# Side-chain replacements in a minibinder against elongation factor P

The target is elongation factor P from Erythrobacteraceae.

Target sequence: MRRFFTPALFAALAGFALTPAAAQGRLLLLDQGAYVCALPGDATGAAWIEQEGRDFSITGGSSYRTPRGSGTYLMEGKTVTFTRGPMRGMKMMRLGSGLLQQIEPGGKLGRLRCHRTGPVRD

Starting minibinder sequence: SKELRKMLKRSKKAFKKGKLTKTSLTMEIMMVEAELENGGDDEDEAGYTKKQLLAEYLKLYRKWKARQ

Computed backbone of the complex, before any changes:
């Protein structure tokens, strides 16, 4: 009397194998290259004052490098979180291709902005 | 937008005073590019588009570079 079949499991498996969960390998990525960071200047001088101690490079995948070491980051939507390495705990908002703005602790946007300047240098 | 035009105006003044820097120009060009990427390219209330502002910035960059 039992002519039940379970086709629903097959669809779920196939969908799961090709779903947005597999898109975890499609994490949003920053543009590779060297980045410099700056703070706003006052109205009488340069508009942006470079902060030499904040340079970093996006080197591949979810990796970055600084003069003090390397690490990883995660981008969800426009929010970048540095997850390991010298910049661990820092957050930035991606404003556009190669342009980031600091997110301060507590979620307010900070004054620091970083922009891509060119290819990664070895 | 209105803020981007003010930014360009200040950069033109800084150029005339010899105070314009590569970092400031590059940052501001990328700010205009980011606005284009996110908000499209409609005219503002003064009739300027973001593409027109970018073109003005690129002209300014060329003038600045020629003086280096």
């Amino acid at each position: 009397m039992r002519r039940f079949f379970t086709p629903a499991l097959f669809a779920a498996l196939a969908g799961f194998a090709l779903t947005p969960a597999a898109a975890q390998g499609r994490l949003l990525l920053l543009d590779q290259g060297a980045y410099v960071c700056a703070l706003p200047g006052d109205a009488t001088g340069a508009a942006w004052i470079e902060q030499e101690g904040r340079d970093f490079s996006i080197t591949g995948g979810s990796s970055y490098r600084t003069p003090r070491g390397s690490g990883t980051y995660l981008m969800e939507g426009k929010t970048v979180t540095f997850t390991r390495g010298p910049m661990r705990g820092m957050k930035m908002m991606r404003l556009g291709s190669g342009l980031l703005q600091q997110i301060e602790p507590g979620g307010k946007l900070g004054r620091l902005r970083c922009h891509r300047t060119g290819p990664v240098r070895d | 937008s209105k803020e981007l035009r003010k930014m360009l105006k200040r950069s033109k003044k800084a150029f005339k005073k010899g105070k314009l820097t590569k970092t400031s120009l590059t940052m501001e060009i990328m700010m205009v590019e980011a606005e284009l990427e996110n908000g499209g390219d409609d005219e503002d209330e003064a009739g300027y588009t973001k593409k027109q502002l970018l073109a003005e910035y690129l002209k300014l960059y060329r003038k600045w570079k020629a003086r280096q």

All structures and changes in binding described here are computed predictions, not measurements.

## R10N+W64Y

In this binder, R10N+W64Y is predicted to boost binding. Neither position 10 in helix 1 nor position 64 in helix 3 touches the target steadily, before or after, so direct contacts do not explain the gain. Elsewhere, binder Thr26 now hydrogen-bonds to target His115 instead of resting against it, and binder Lys19 loses its bond to the backbone of target Thr44. Both replacements are carried forward.

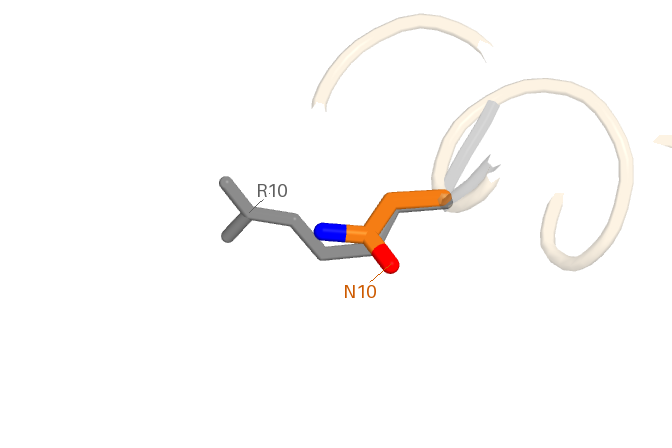
R10N, with the old binder laid onto the new pose, the old side chain gray and the new orange; target residues, otherwise blue, are too distant to be drawn. Throughout, dashed lines are the polar contacts of just the one model drawn; the discussion ignores those that don't recur across predictions.

## M31Q+E37D

Following M31Q+E37D, predicted binding to the target is reduced. In binder helix 2, Met31 lies against target Trp48, whereas Gln31 hydrogen-bonds to target Arg113. Binder Glu37 forms a salt bridge with target Arg94, touches Gly96 and bonds to the Ser97 backbone; Asp37 keeps none of this, probably because it is shorter. Either replacement could be responsible, and neither is kept.

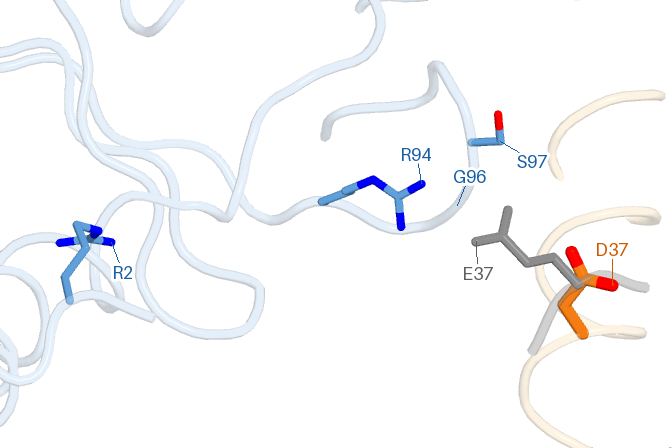
E37D beside target Arg2, Arg94, Gly96 and Ser97.

## K6Q+S11A+K59E

Should K6Q+S11A+K59E be made, recognition of the target is expected to continue essentially unaltered. Binder positions 6 and 11 in helix 1 and 59 in helix 3 make no lasting target contact with either set of side chains, which may explain why the shift in charge is tolerated. The best design so far stays as it is.

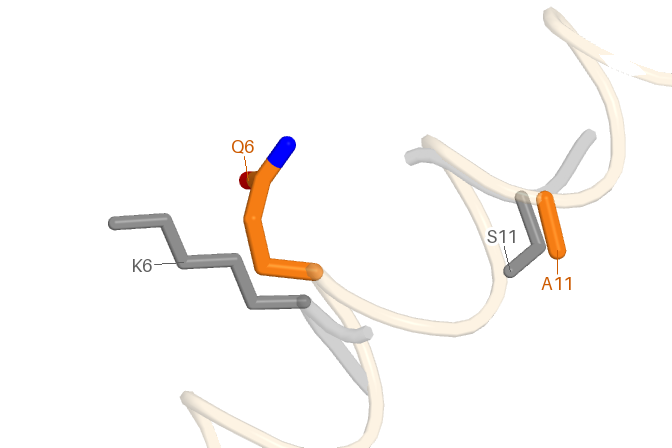
K6Q and S11A, with no target residue near enough to be drawn.

## M31Y+E37H

In this binder, M31Y+E37H is predicted to reduce binding sharply. The candidate cannot be placed reliably on the target, so its contacts are unknown. Tyrosine may be too bulky where binder Met31 meets target Trp48, and histidine lacks the negative charge that binder Glu37 offers target Arg94. The pair is discarded.

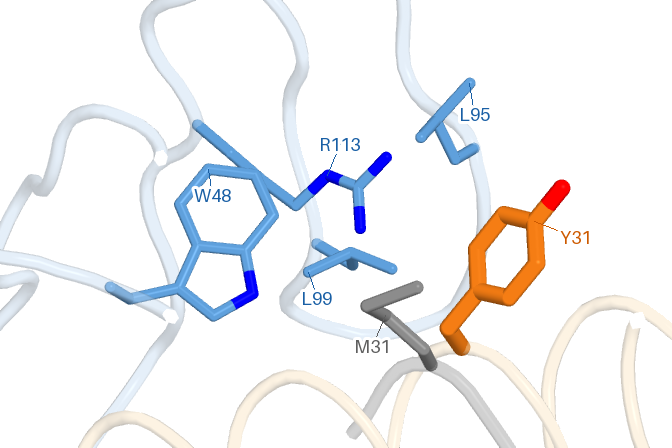
M31Y with target Trp48, Leu95, Leu99 and Arg113.

## S11A+T23H

Following S11A+T23H, modelled binding is greatly reduced, and no dependable complex emerges. Binder Thr23, early in helix 2, fits against target Trp48 and Glu50 and hydrogen-bonds to the latter, an arrangement a larger imidazole ring may not reproduce. S11A also appeared in the earlier neutral candidate, so T23H is the likelier cause, although it is not tested alone. Neither is retained.

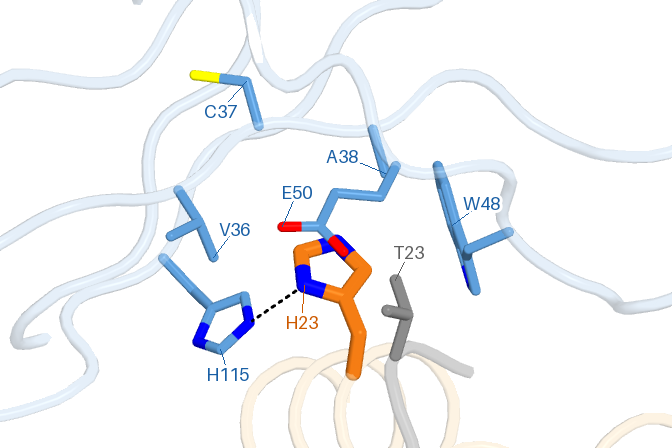
T23H among target Val36, Cys37, Ala38, Trp48, Glu50 and His115.

## M27I+I29V+K65Y

Should M27I+I29V+K65Y be made, recognition is predicted to deteriorate severely. In the best design so far, binder Met27 lies across target Trp48, Arg113 and His115, binder Ile29 meets target Val120, and binder Lys65 only grazes target Arg121 and Asp122. Branched isoleucine may lack methionine's flexible reach, but the candidate's placement is too uncertain to show this. It is set aside.

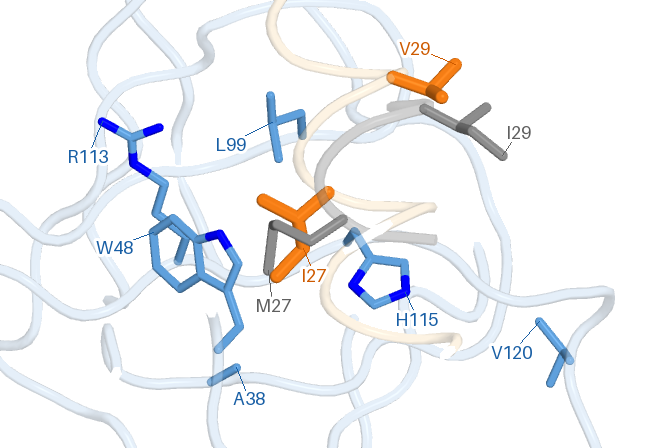
M27I and I29V with target Ala38, Trp48, Leu99, Arg113, His115 and Val120.

## K17Q+T26I+E37N

In this binder, K17Q+T26I+E37N greatly reduces computed binding and leaves the bound arrangement unresolved. Binder Lys17, in helix 1, has no stable target contact to lose. Isoleucine, however, lacks the hydroxyl available to binder Thr26 for bonding to target His115, and asparagine cannot reproduce the salt bridge from binder Glu37 to target Arg94. Either loss could matter, and nothing is carried forward.

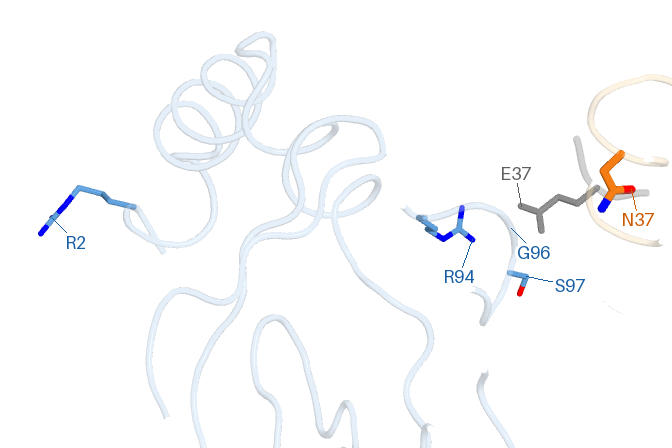
E37N near target Arg2, Arg94, Gly96 and Ser97.

## M27I+I29R

Following M27I+I29R, predicted binding is much reduced. Binder Ile27 still touches target Trp48 and His115 but no longer reaches Arg113, while binder Arg29 gives up the contact Ile29 makes with target Val120. The hydrogen bond between binder Thr26 and target His115 also disappears. New packing elsewhere, including binder Glu28 against target Trp48, apparently fails to compensate, and the pair is dropped.

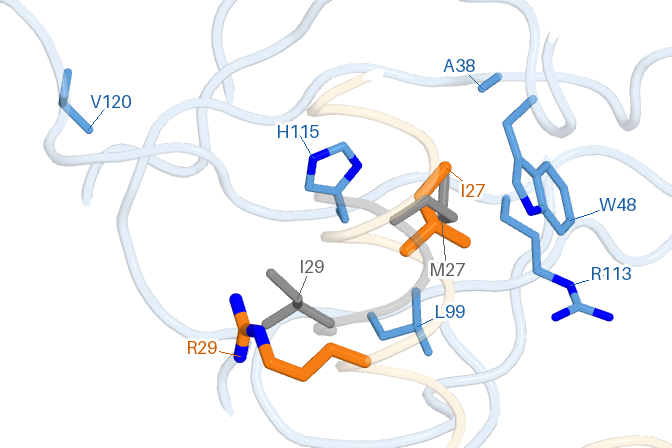
M27I and I29R with target Ala38, Trp48, Leu99, Arg113, His115 and Val120.

## K6Q+M30N+K59E

Should K6Q+M30N+K59E be made, recognition is predicted to improve greatly. In binder helix 2, Met30 rests against target Gly98 and His115; Asn30 stays against His115 and adds a hydrogen bond to it. Binder Glu33 gains a salt bridge with target Arg121, binder Ala34 meets target Leu99, and binder Glu37 trades its bridge to target Arg94 for a further hydrogen bond to Ser97.

Binder positions 6 and 59 remain out of contact, and their replacements made little difference alongside S11A. This suggests that a small amide at position 30 suits the target's imidazole, though M30N is never tested alone. All three replacements enter the best design so far.

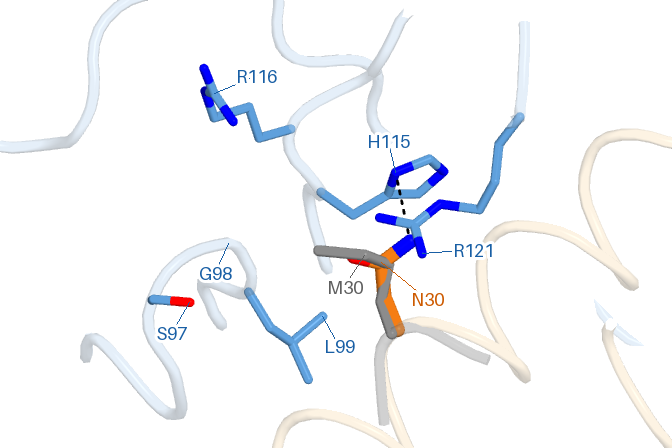
M30N with target Ser97, Gly98, Leu99, His115, Arg116 and Arg121.

## S24Q+A34T

In this binder, S24Q+A34T is expected to reduce binding severely, with no trustworthy placement on the target. Binder Ser24 hydrogen-bonds to the backbone of target Ala47 and Trp48, and binder Ala34 sits against target Leu99. Both replacements add bulk where helix 2 approaches the target closely, so crowding is plausible. Neither is adopted.

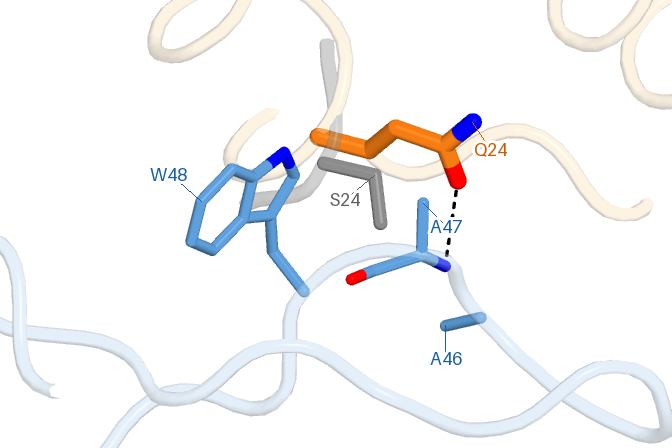
S24Q beside target Ala46, Ala47 and Trp48.

## M27I+N38D

Following M27I+N38D, computed binding is far weaker, and the new contacts cannot be established. In the best design so far, binder Met27 spans target Ala38, Trp48, Arg113 and His115, and binder Asn38 bonds to the backbone of target Leu95. Isoleucine may cover that surface poorly, and aspartate cannot donate a hydrogen bond as the amide can. The candidate is rejected.

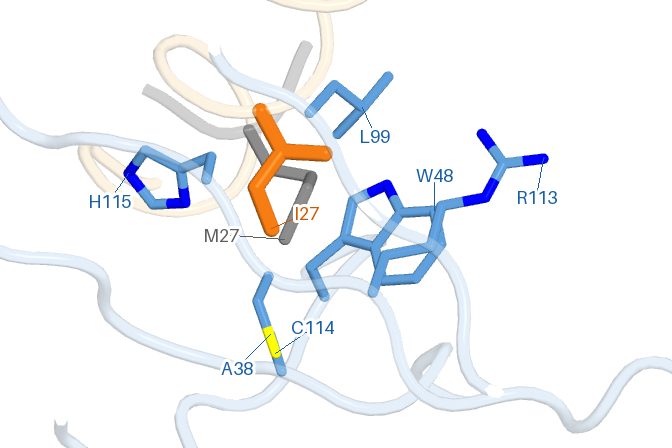
M27I among target Ala38, Trp48, Leu99, Arg113, Cys114 and His115.

## M27V+K65S

Should M27V+K65S be made, recognition is expected to deteriorate sharply, leaving the binder's position uncertain. Valine is smaller still than isoleucine and probably cannot fill the space binder Met27 occupies. Binder Lys65, in helix 3, merely brushes target Val120, but its share of the loss cannot be separated. Both original residues stay.

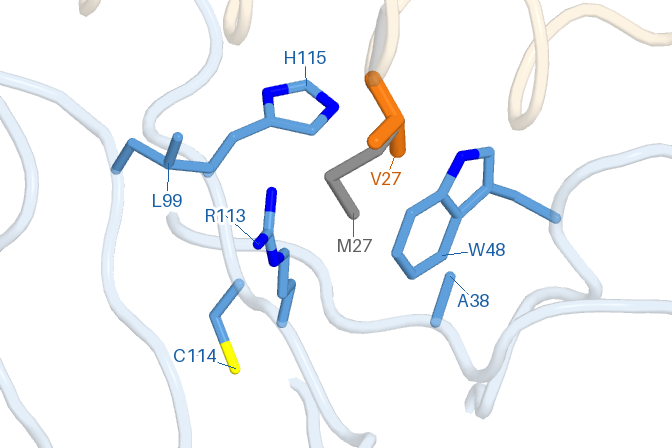
M27V laid onto the earlier design's pose, with target Ala38, Trp48, Leu99, Arg113, Cys114 and His115.

## T26H+E37D

In this binder, T26H+E37D is predicted to reduce binding greatly. Binder His26 leans on target His115 and Val120 without the hydrogen bond of Thr26, and binder Asn30 loses its own bond to target His115. Binder Asp37 scarcely reaches target Gly96 and Ser97, forfeiting the hydrogen bonds of Glu37. Added packing between helix 3 and target Val120 and Arg121 seems a poor substitute for these polar contacts, and the pair is not kept.

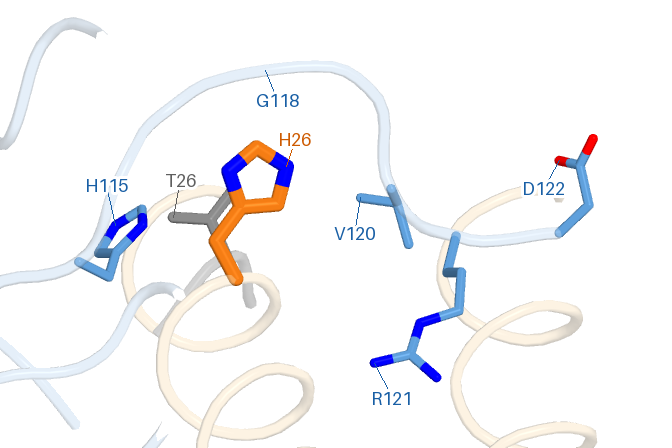
T26H with target His115, Gly118, Val120, Arg121 and Asp122.

## T26Q+E37A

Following T26Q+E37A, modelled binding falls steeply, and no reliable complex is obtained. Glutamine can form hydrogen bonds but may be too long to stand in for binder Thr26 beside target His115. Alanine removes the carboxylate that binder Glu37 presents to target Ser97. The best design so far is unchanged.

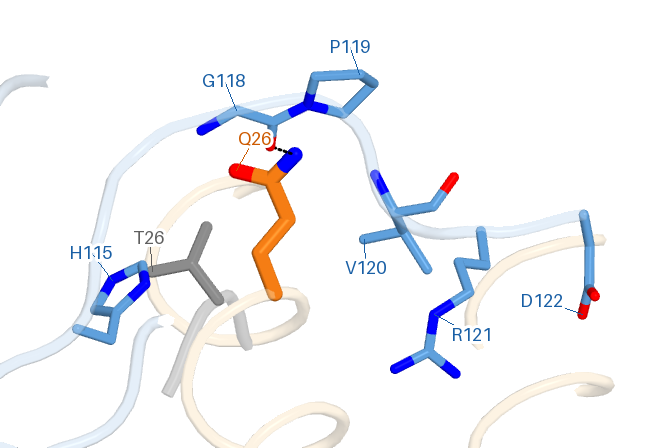
T26Q near target His115, Gly118, Pro119, Val120, Arg121 and Asp122.

## N30E+M31Q

Should N30E+M31Q be made, recognition is predicted to deteriorate. Binder Glu30 touches target Leu99 and His115 but lacks the hydrogen bond of Asn30, and binder Gln31 again exchanges contact with target Trp48 for a bond to Arg113. The salt bridges from binder Lys22 and Glu33 to target Asp122 and Arg121, respectively, also vanish. The new bond appears not to repay these losses, and neither replacement is retained.

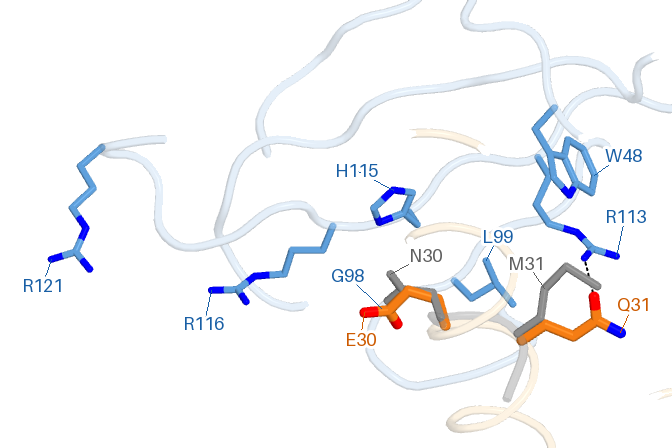
N30E and M31Q with target Trp48, Gly98, Leu99, Arg113, His115, Arg116 and Arg121.

## E28L+N38H

In this binder, E28L+N38H strongly reduces predicted binding, and the bound geometry is unclear. Binder Glu28 only skims target Ala47 and Trp48, so leucine may find little to bury itself against. Histidine may not preserve the bond from binder Asn38 to the backbone of target Leu95. The cause remains open, and the pair is discarded.

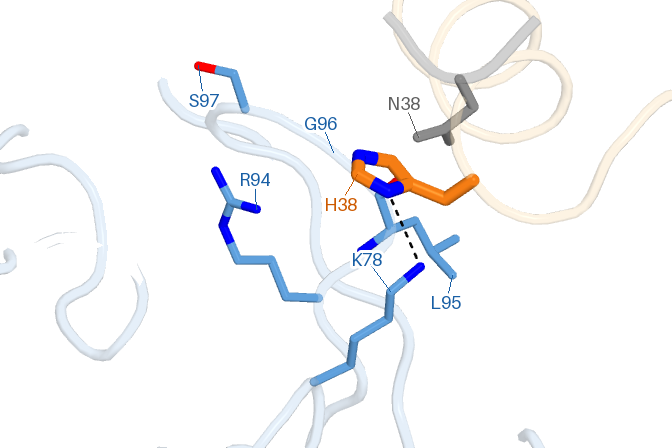
N38H beside target Lys78, Arg94, Leu95, Gly96 and Ser97.

## K6Q+R10N+M30N+K59E+W64Y

The best design overall carries K6Q+R10N+M30N+K59E+W64Y. It is predicted to bind far better than the starting design, through a confidently modelled interface.

Final sequence: SKELRQMLKNSKKAFKKGKLTKTSLTMEINMVEAELENGGDDEDEAGYTKKQLLAEYLELYRKYKARQ

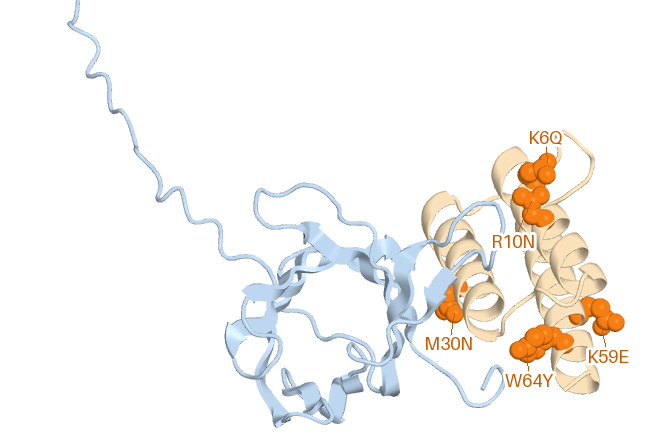
The whole final complex, with the target pale blue, the binder pale orange and side chains that differ from the start as orange spheres.

The predictions favor an interface carried by binder helix 2, laid across target Trp48 and His115. Its nonpolar core calls for long, flexible side chains: binder Met27 spanning both residues and binder Met31 against the tryptophan. Small polar residues are favored around this core, with binder Thr23 bonding to target Glu50, binder Ser24 to the backbone of target Ala47 and Trp48, and binder Thr26 and Asn30 to target His115.

Farther along the helix, the models favor a compact Ala34 against target Leu99, a Glu37 long enough to reach target Ser97, and an Asn38 amide at the backbone of target Leu95. The target's terminal Arg121 and Asp122 pair with opposite charges on binder Glu33 and Lys22, with binder Ile29 and Tyr61 also meeting the arginine.

Because the replacements come in groups, the cautions are inferences. The predictions argue against β-branched residues at binder position 27, extra bulk at 23, 24, 26 or 34, a shorter side chain at 37, and giving up Met31, Asn30 or Asn38.